# Fitting a helical minibinder to a nuclease-like protein

A surface that mixes charged and hydrophobic groups poses an awkward problem: a binder must cover the nonpolar parts without stranding the charges beside them. The site on this target, a micrococcal nuclease (thermonuclease)-like protein from Campylobacterales, was such a surface, with helices and loops presenting lysine, arginine and acidic residues among nonpolar side chains.

Target sequence: MNTKFLLSSLMLFSALWLHAEEISGKVIKVADGDTLTILTSSKEQVRIRLASIDAPEKSQDFGNVSKKSLNSMCYGTNANVVVQDTDRYGRKVGVVYCNGIEVNLEQVERGLAWVYIKYAKEQKYFDAESRAKNKKIGIWSMNNLTPAWEFRKSHQE

Starting sequence of the 94-residue binder: MDEKMKKLVEIMKELLEKTGGDEEVKELLEAFEEIEKNGVNSASEEEYAELQRKLIGVANRYFEQEENKNEEIDKLLLQALLVFLRILRNVRDQ

In silico complex, binder last:
């Protein structure tokens, strides 16, 4: 009986040690509305792709606004990143918090990014996009703005 | 809400001065002043969408300038846009 309880306690204790990967660092660059770079305490530069969203490309009408929006929330701050994956470009894909703001979600609330359906799993993202769409906020104020993934297909360079 | 519209009007007034009387900024300011006077719910969704498109158009025109860049104008334009987006999030909260 004590052996079973000891093994169960060790498994629970071990599970408590298995945290989701989190990294943090000072945001030293915002490349666009869904991509930034942090400088960690070990002085590594880590490129971060904001999970669950797709921002307008830099040549699209909202590309610069989306980038400046993310920059205004994050640049120079110490961001916390809950990492979900590493993509084929070597970027960490994650949920980013700047000054306590979940900026992935905020970009959607501002109408400055689409929800990327393939990766978004939380209802709050779909709800935020629906709110922005219904109130014609940001990208939703335009009559026929091409989604970023379609824009990339037709404007490959 | 009214406090955010008042702030937006104040930002747009400073922007008009810093841009030397930009006609698109002037038109936006006049529209925002009318909304401030009549209340944020006095404008329709279509009117807000049109004002948003115009503000973004002005902002993109200045953001895309590489020569003779005025960073103060760019900062004011971003501030105006972000305040406006917050107003839009709260108008007619359903």
């Amino acid at each position: 009986m004590n052996t079973k309880f000891l093994l169960s306690s060790l498994m629970l204790f071990s599970a408590l040690w298995l945290h989701a990967e989190e990294i943090s660092g000072k945001v030293i660059k915002v490349a666009d509305g869904d991509t930034l770079t942090i400088l960690t305490s070990s002085k590594e530069q880590v490129r971060i792709r904001l999970a669950s969203i797709d921002a307008p490309e830099k040549s699209q009408d909202f590309g610069n606004v989306s980038k400046k929006s993310l920059n205004s929330m994050c640049y120079g701050t110490n961001a916390n990143v809950v990492v979900q994956d590493t993509d084929r470009y070597g970027r960490k894909v994650g949920v980013v918090y700047c000054n306590g703001i979940e900026v992935n979600l905020e970009q959607v609330e501002r109408g400055l990014a689409w929800v990327y359906i393939k990766y978004a799993k939380e209802q709050k993202y779909f709800d935020a996009e629906s709110r922005a769409k219904n109130k014609k906020i940001g990208i939703w104020s335009m009559n026929n703005l091409t989604p970023a993934w379609e824009f990339r297909k037709s404007h490959q360079e | 809400m009214d406090e955010k519209m008042k702030k937006l009007v104040e930002i747009m007034k400073e922007l008009l001065e810093k841009t030397g009387g930009d006609e698109e900024v002037k038109e936006l300011l006049e529209a925002f002043e009318e909304i401030e006077k009549n209340g944020v719910n006095s404008a329709s969704e279509e009117e807000y969408a049109e004002l948003q498109r115009k503000l973004i158009g002005v902002a993109n025109r200045y953001f895309e300038q590489e020569e003779n860049k005025n960073e103060e104008i760019d900062k004011l334009l971003l501030q105006a846009l972000l305040v406006f987006l917050r107003i839009l999030r709260n108008v007619r909260d359903q």

All structures and binding outcomes here were computed, and none was tested by experiment. The starting binder met the target through its helices 3 and 4. Each step changed one or two binder residues and was compared with the parent sequence, the best design up to that point.

## Step 1. Ile56Glu

In the model, Ile56Glu made the binder stickier toward the target. Ile56, on helix 3, had rested against Phe62 in a target loop. Glutamate kept that contact, hydrogen-bonded to the Phe62 backbone and reached the target's Asp61. Elsewhere, binder Ala49 met target Ser141, and binder Asn60 hydrogen-bonded to target Asn64. The added bonding apparently outweighed the repulsion from Asp61, and the change was carried forward.

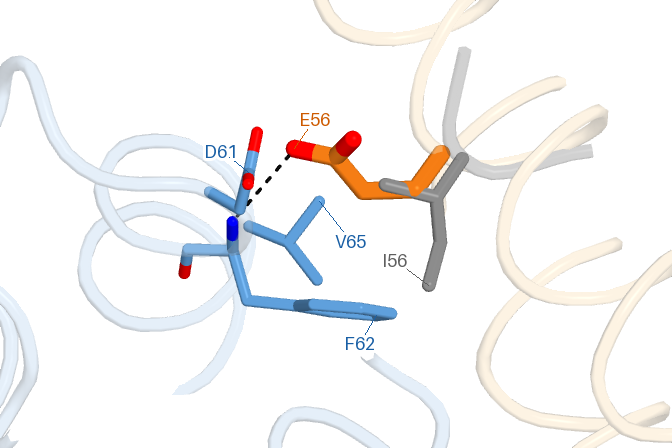
Ile56Glu beside target Asp61, Phe62 and Val65, with the old side chain gray, the new one orange and the target's residues blue. Here and below, any dashes link polar atoms that lie close in one sampled model; a bond that most other predictions lack is treated as absent in the text.

## Step 2. Gln52Arg and Leu78Ile

The predicted binding outlook for Gln52Arg with Leu78Ile was strongly negative. Gln52, on helix 3, had hydrogen-bonded to the target backbone at Lys136 and Gly138, while Leu78, on helix 4, had lain against target Lys68. The variant could not be placed reliably, and either change might have been responsible.

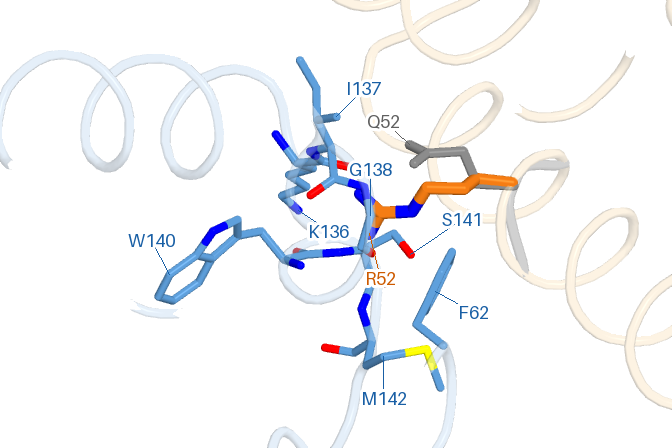
Gln52Arg laid onto the earlier pose, near target Phe62, Lys136, Ile137, Gly138 and Ser141.

## Step 3. Gln52Glu and Glu56Phe

The binder with Gln52Glu and Glu56Phe was expected to bind far less avidly than the parent sequence. No dependable binding mode emerged. Glutamate lacks the hydrogen-bond donor of glutamine, and phenylalanine could not reproduce the bond from Glu56 to the target's Phe62 backbone, but their effects could not be separated.

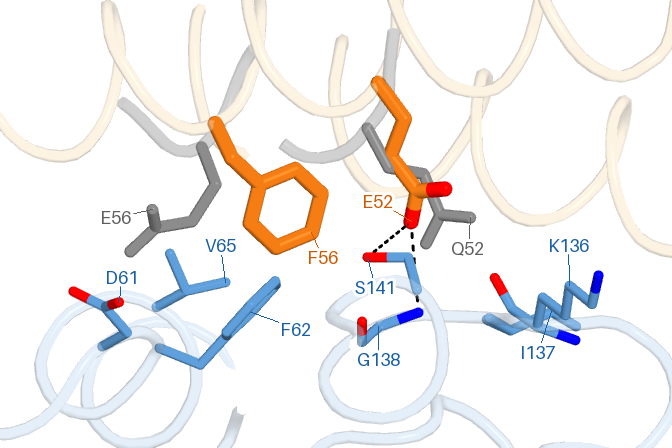
Gln52Glu and Glu56Phe near target Asp61, Phe62, Lys136 and Gly138.

## Step 4. Arg53Asp

Arg53Asp seemed to hurt predicted binding badly. Arg53, on helix 3, had hydrogen-bonded to the backbone of target Ser141 and leaned on Ser141 and Met142. With aspartate, the binder's placement became uncertain. A short acid probably offered neither the reach nor the donor groups of arginine.

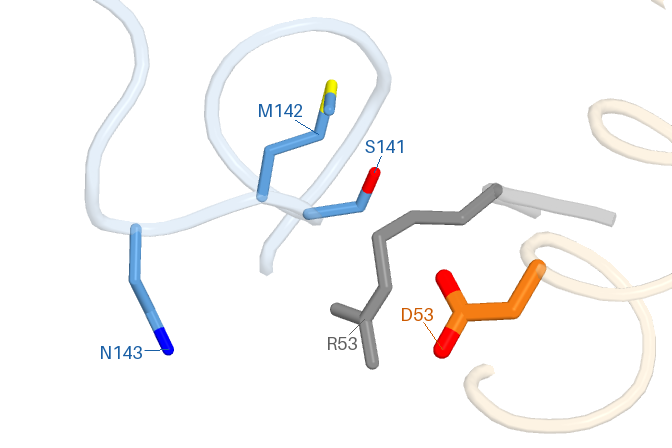
Arg53Asp near target Ser141, Met142 and Asn143.

## Step 5. Glu45Pro

The binder with Glu45Pro was predicted to be much weaker than the parent sequence. Glu45, on helix 3, had rested on target Lys136, which proline only grazed. A new salt bridge from binder Asp93 to target Lys135 did not compensate. Proline restricts the backbone and may have disturbed the helix here.

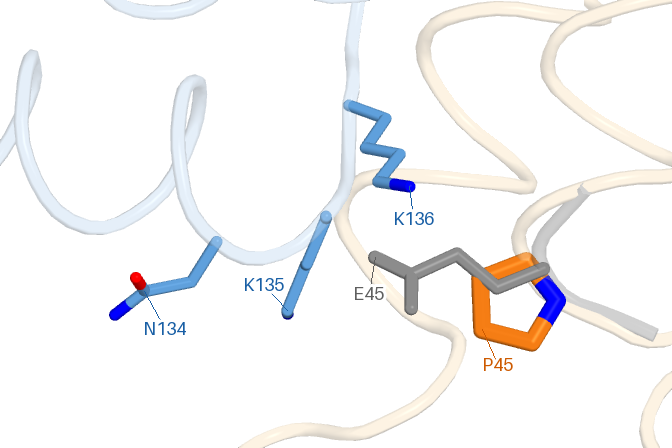
Glu45Pro near target Asn134, Lys135 and Lys136.

## Step 6. Leu82Met

The computed effect of Leu82Met on binding was severely detrimental. Leu82, on helix 4, had lain against target Arg110. Methionine instead touched the target's Val65 and Leu112, and the binder adopted a different pose. Hydrophobicity alone was evidently insufficient, suggesting that leucine's branched shape helped seat the helix.

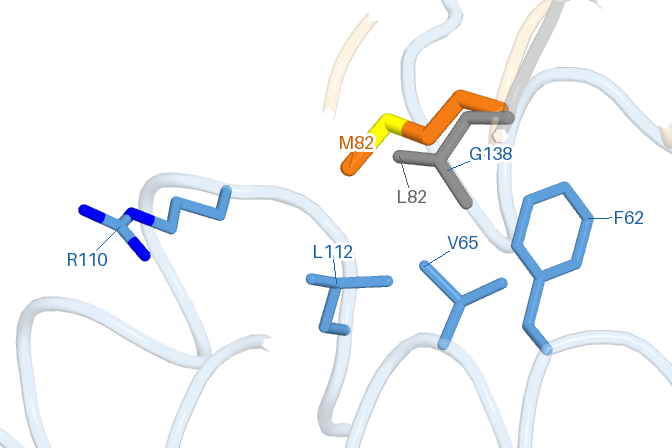
Leu82Met with the old binder laid onto the new pose, near target Val65, Arg110 and Leu112.

## Step 7. Glu46His

In the model, Glu46His left the binder far less sticky. Glu46, on helix 3, had formed a salt bridge with Lys136 in a target loop. Histidine cannot supply that negative charge, which may explain why the variant had no well-defined position on the target.

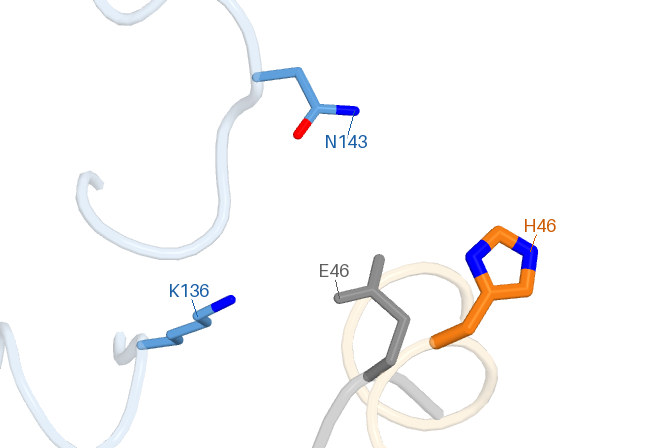
Glu46His near target Lys136 and Asn143.

## Step 8. Ala43His and Leu85Ile

The predicted outlook for Ala43His with Leu85Ile was strongly positive. Binder residue 43, in a loop, made no lasting target contact in either form. On helix 4, Ile85 lay against target Arg110 and Ile137, just as leucine had. Binder Gln52 lost touch with Ile137, and binder Phe63 with the target's Asn64 and Val65. These contacts did not explain the gain, and neither change could be credited alone. Both joined Glu56 in the parent sequence.

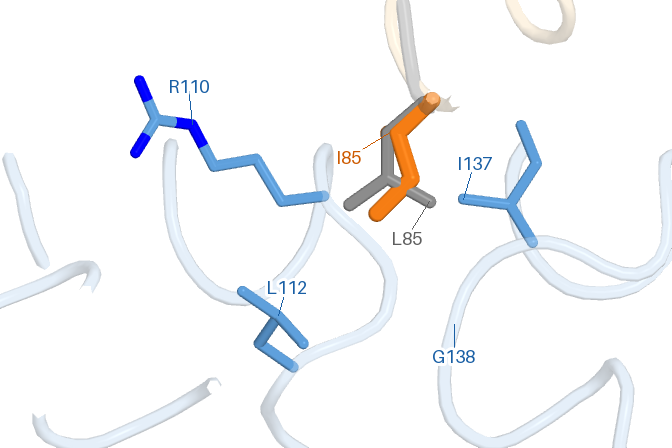
Leu85Ile near target Arg110, Leu112, Ile137 and Gly138.

## Step 9. Leu78Phe

The binder with Leu78Phe was expected to bind far less avidly than the parent sequence. Leu78 had fitted against Lys68 on a target helix, whereas the phenylalanine variant gave no trustworthy pose. The fit may have depended on leucine's particular shape, which a rigid ring could not copy.

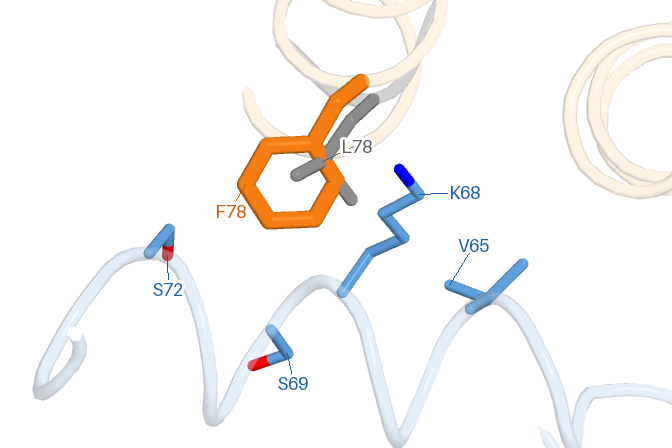
Leu78Phe near target Val65, Lys68, Ser69 and Ser72.

## Step 10. Leu82Gln

Leu82Gln appeared to do great harm to predicted binding. A polar amide replaced the leucine that had rested on target Arg110, and the binder could no longer be positioned with confidence. Like methionine, glutamine lacks leucine's branched hydrocarbon tip, again suggesting a need for a specific nonpolar shape.

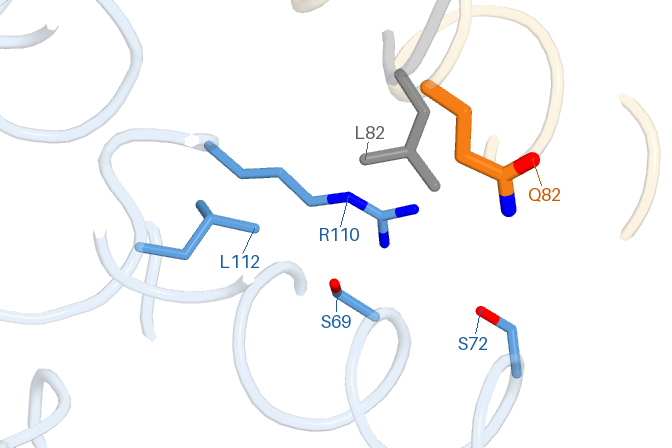
Leu82Gln laid onto the earlier pose, near target Ser69, Ser72, Arg110 and Leu112.

## Step 11. Ala49Glu

Ala49Glu gave a much weaker predicted binder than the parent sequence. On helix 3, glutamate touched target Lys136 and Ser141, as alanine had. Binder Glu45 and Phe63 gained contacts, but the salt bridges from binder Glu46 to target Lys136 and from binder Arg89 to target Glu106 disappeared. Binder Leu88 also left target Ile137. The larger side chain probably crowded a close approach and competed with Glu46 for the lysine.

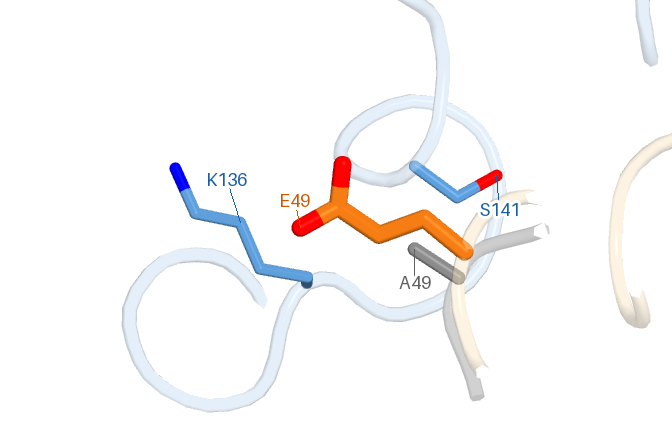
Ala49Glu near target Lys136 and Ser141.

## Step 12. Asp74Ile and Leu82Phe

The modeled effect of Asp74Ile with Leu82Phe was highly detrimental. On helix 4, Asp74 had only brushed target Lys68, while Leu82 had contacted target Arg110. No reliable complex was obtained. The result agreed with the earlier sensitivity of position 82, although removing the aspartate might also have mattered.

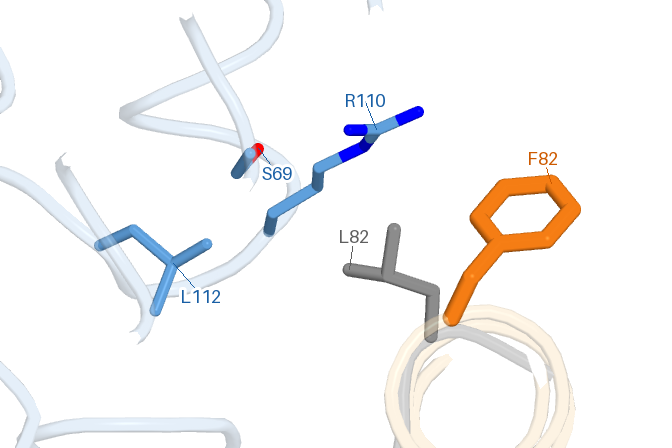
Leu82Phe laid onto the earlier pose, near target Ser69, Arg110 and Leu112.

## Step 13. Arg53Gln and Ile85Phe

In the model, Arg53Gln with Ile85Phe made the binder far less sticky, and its pose was unresolved. Glutamine may have been too short to match arginine's bond to the target's Ser141 backbone. Equally, phenylalanine may have been too bulky for isoleucine's place against target Arg110 and Ile137.

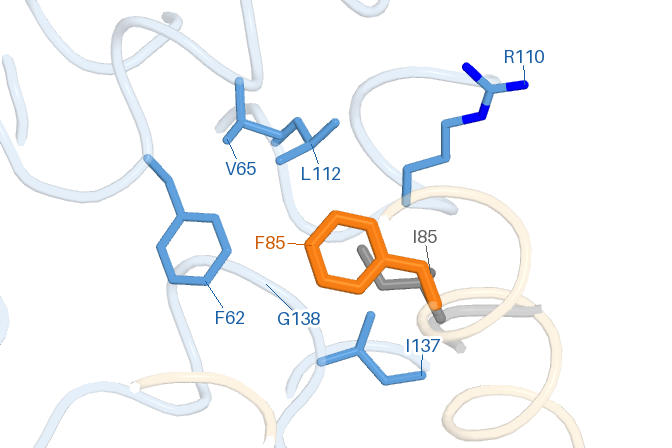
Ile85Phe laid onto the earlier pose, near target Arg110, Leu112 and Ile137.

## Step 14. Ala49Leu and Ile85Trp

The predicted outlook for Ala49Leu with Ile85Trp was strongly negative. Both enlarged side chains that already touched the target, Ala49 at Lys136 and Ser141, and Ile85 at Arg110 and Ile137. The variant found no convincing placement, plausibly through crowding at either or both positions.

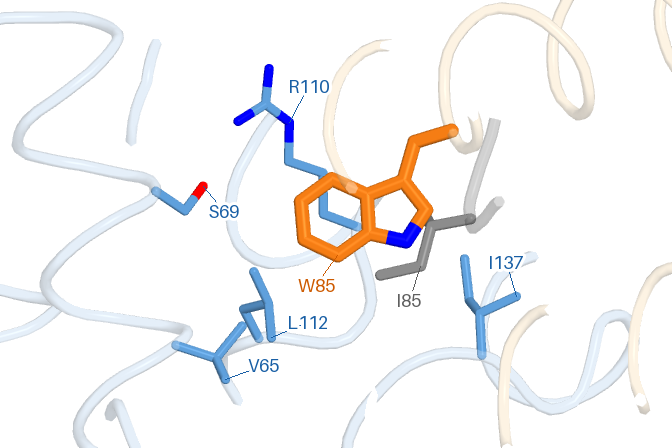
Ile85Trp near target Val65, Ser69, Arg110, Leu112 and Ile137.

## Step 15. Glu45Thr

The binder with Glu45Thr was expected to bind more avidly than the parent sequence. In this parent, Glu45 had only skimmed the target's Asn134, Lys135 and Lys136. Threonine settled against both lysines. Its compact side chain probably fitted their hydrocarbon stems better than glutamate did, without the backbone restriction of proline. The change was carried forward.

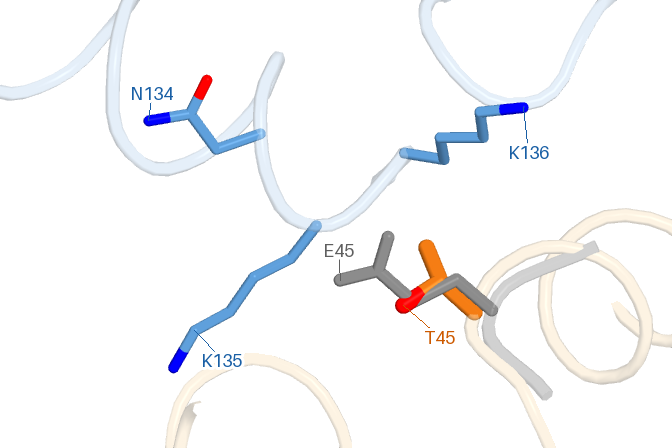
Glu45Thr near target Asn134, Lys135 and Lys136.

## Step 16. Gln52Thr

Gln52Thr seemed to make little difference to predicted binding. Threonine gave up glutamine's hydrogen bonds to the target backbone at Lys136 and Gly138, stayed against Ser141 and gained contact with the target's Phe62. The new packing may have offset the loss, so those bonds were apparently replaceable. The parent sequence kept Gln52.

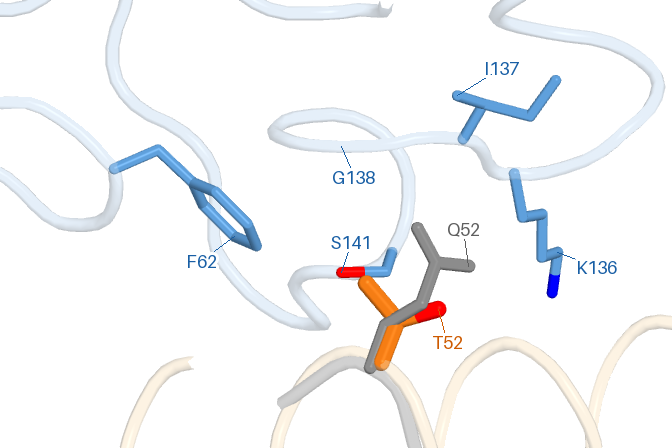
Gln52Thr near target Phe62, Lys136, Ile137, Gly138 and Ser141.

## Step 17. Gln52Asp and Arg89Leu

Gln52Asp with Arg89Leu gave a much weaker predicted binder than the parent sequence. Asp52 retained the hydrogen bond to target Gly138 but not that to Lys136. On helix 4, Leu89 still touched target Ile137, but lost arginine's salt bridge to Glu106, its contact with Glu109 and the bond from its own backbone to Lys135. Since threonine had been tolerated at 52, the loss of Arg89 was a plausible cause, though the new charge at 52 could also have contributed.

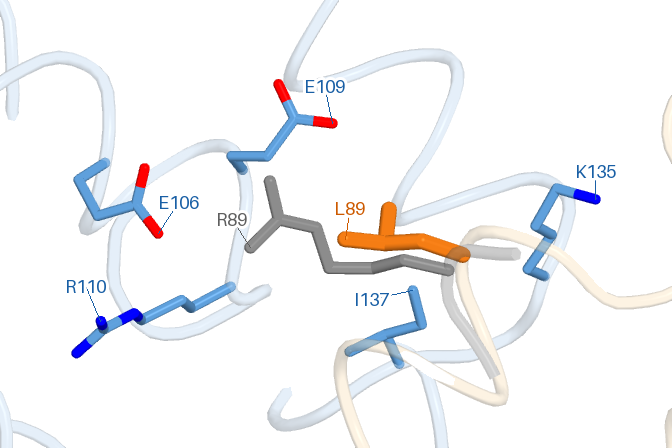
Arg89Leu near target Glu106, Glu109, Arg110, Lys135 and Ile137.

## Step 18. Leu82Asp and Ile85Trp

The computed effect of Leu82Asp with Ile85Trp was severely detrimental. Residue 82 left target Arg110 to hydrogen-bond with Ser72, while Trp85 left target Ile137 and spread across Val65, Ser69, Arg110 and Leu112. The binder shifted. Its helix 3 made new contacts, but Thr45 lost the target's Lys135 and Lys136, and Glu46 lost its salt bridge. Together, the changes on one helix appeared to have unseated the other.

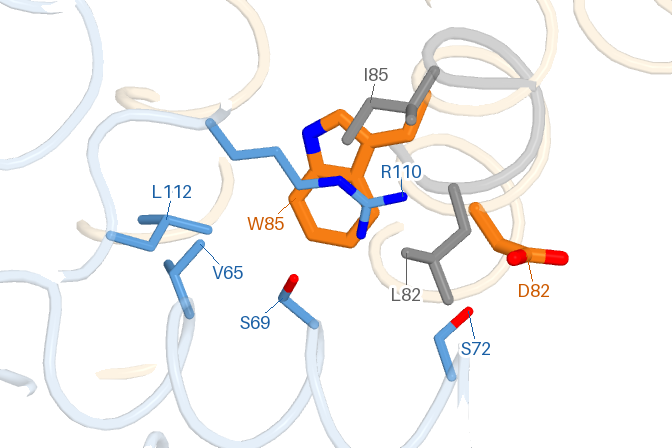
Ile85Trp and Leu82Asp with the old binder laid onto the new pose, near target Val65, Ser69, Ser72, Arg110 and Leu112.

## The resulting design

The best design was that of step 15, carrying Ala43His, Glu45Thr, Ile56Glu and Leu85Ile. It was predicted to bind far better than the starting binder, and its interface was modeled with confidence.

Final sequence: MDEKMKKLVEIMKELLEKTGGDEEVKELLEAFEEIEKNGVNSHSTEEYAELQRKLEGVANRYFEQEENKNEEIDKLLLQALLVFIRILRNVRDQ

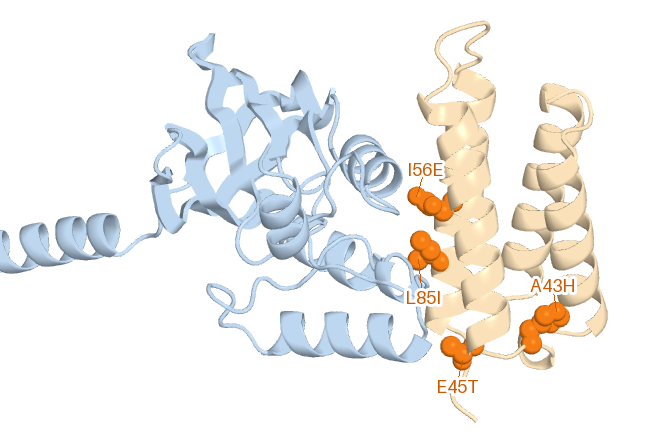
The whole final complex, with the target pale blue, the binder pale orange and the side chains that differ from the start as orange spheres.

## What the target asked of a binder

On binder helix 3, the predictions favored a compact threonine at 45 against target Lys135 and Lys136, an acid at 46 to pair with Lys136, and a small alanine at 49. They favored arginine at 53 and glutamate at 56, each hydrogen-bonding to the target backbone, at Ser141 and Phe62 respectively. Position 52 accepted either glutamine or threonine.

On helix 4, they favored medium-sized, branched hydrocarbons: leucine at 78 against target Lys68, leucine at 82 against Arg110, and isoleucine at 85 against Arg110 and Ile137, the last adopted only together with His43. Binder Leu81 and Leu88, never varied, covered target Val65 and Ile137. Binder Arg86 and Arg89 formed salt bridges with target Glu106 despite the nearby positive charge of Arg110, although neither was tested alone.

The predictions most clearly disfavored proline at 45, histidine at 46, acids at 49 and 53, phenylalanine at 78, and methionine or glutamine at 82. Aromatic rings at 82 or 85 and charges at 52 also fared poorly, but only in paired changes. Overall, the models favored close-fitting side chains that preserved the pose and its salt bridges over added bulk.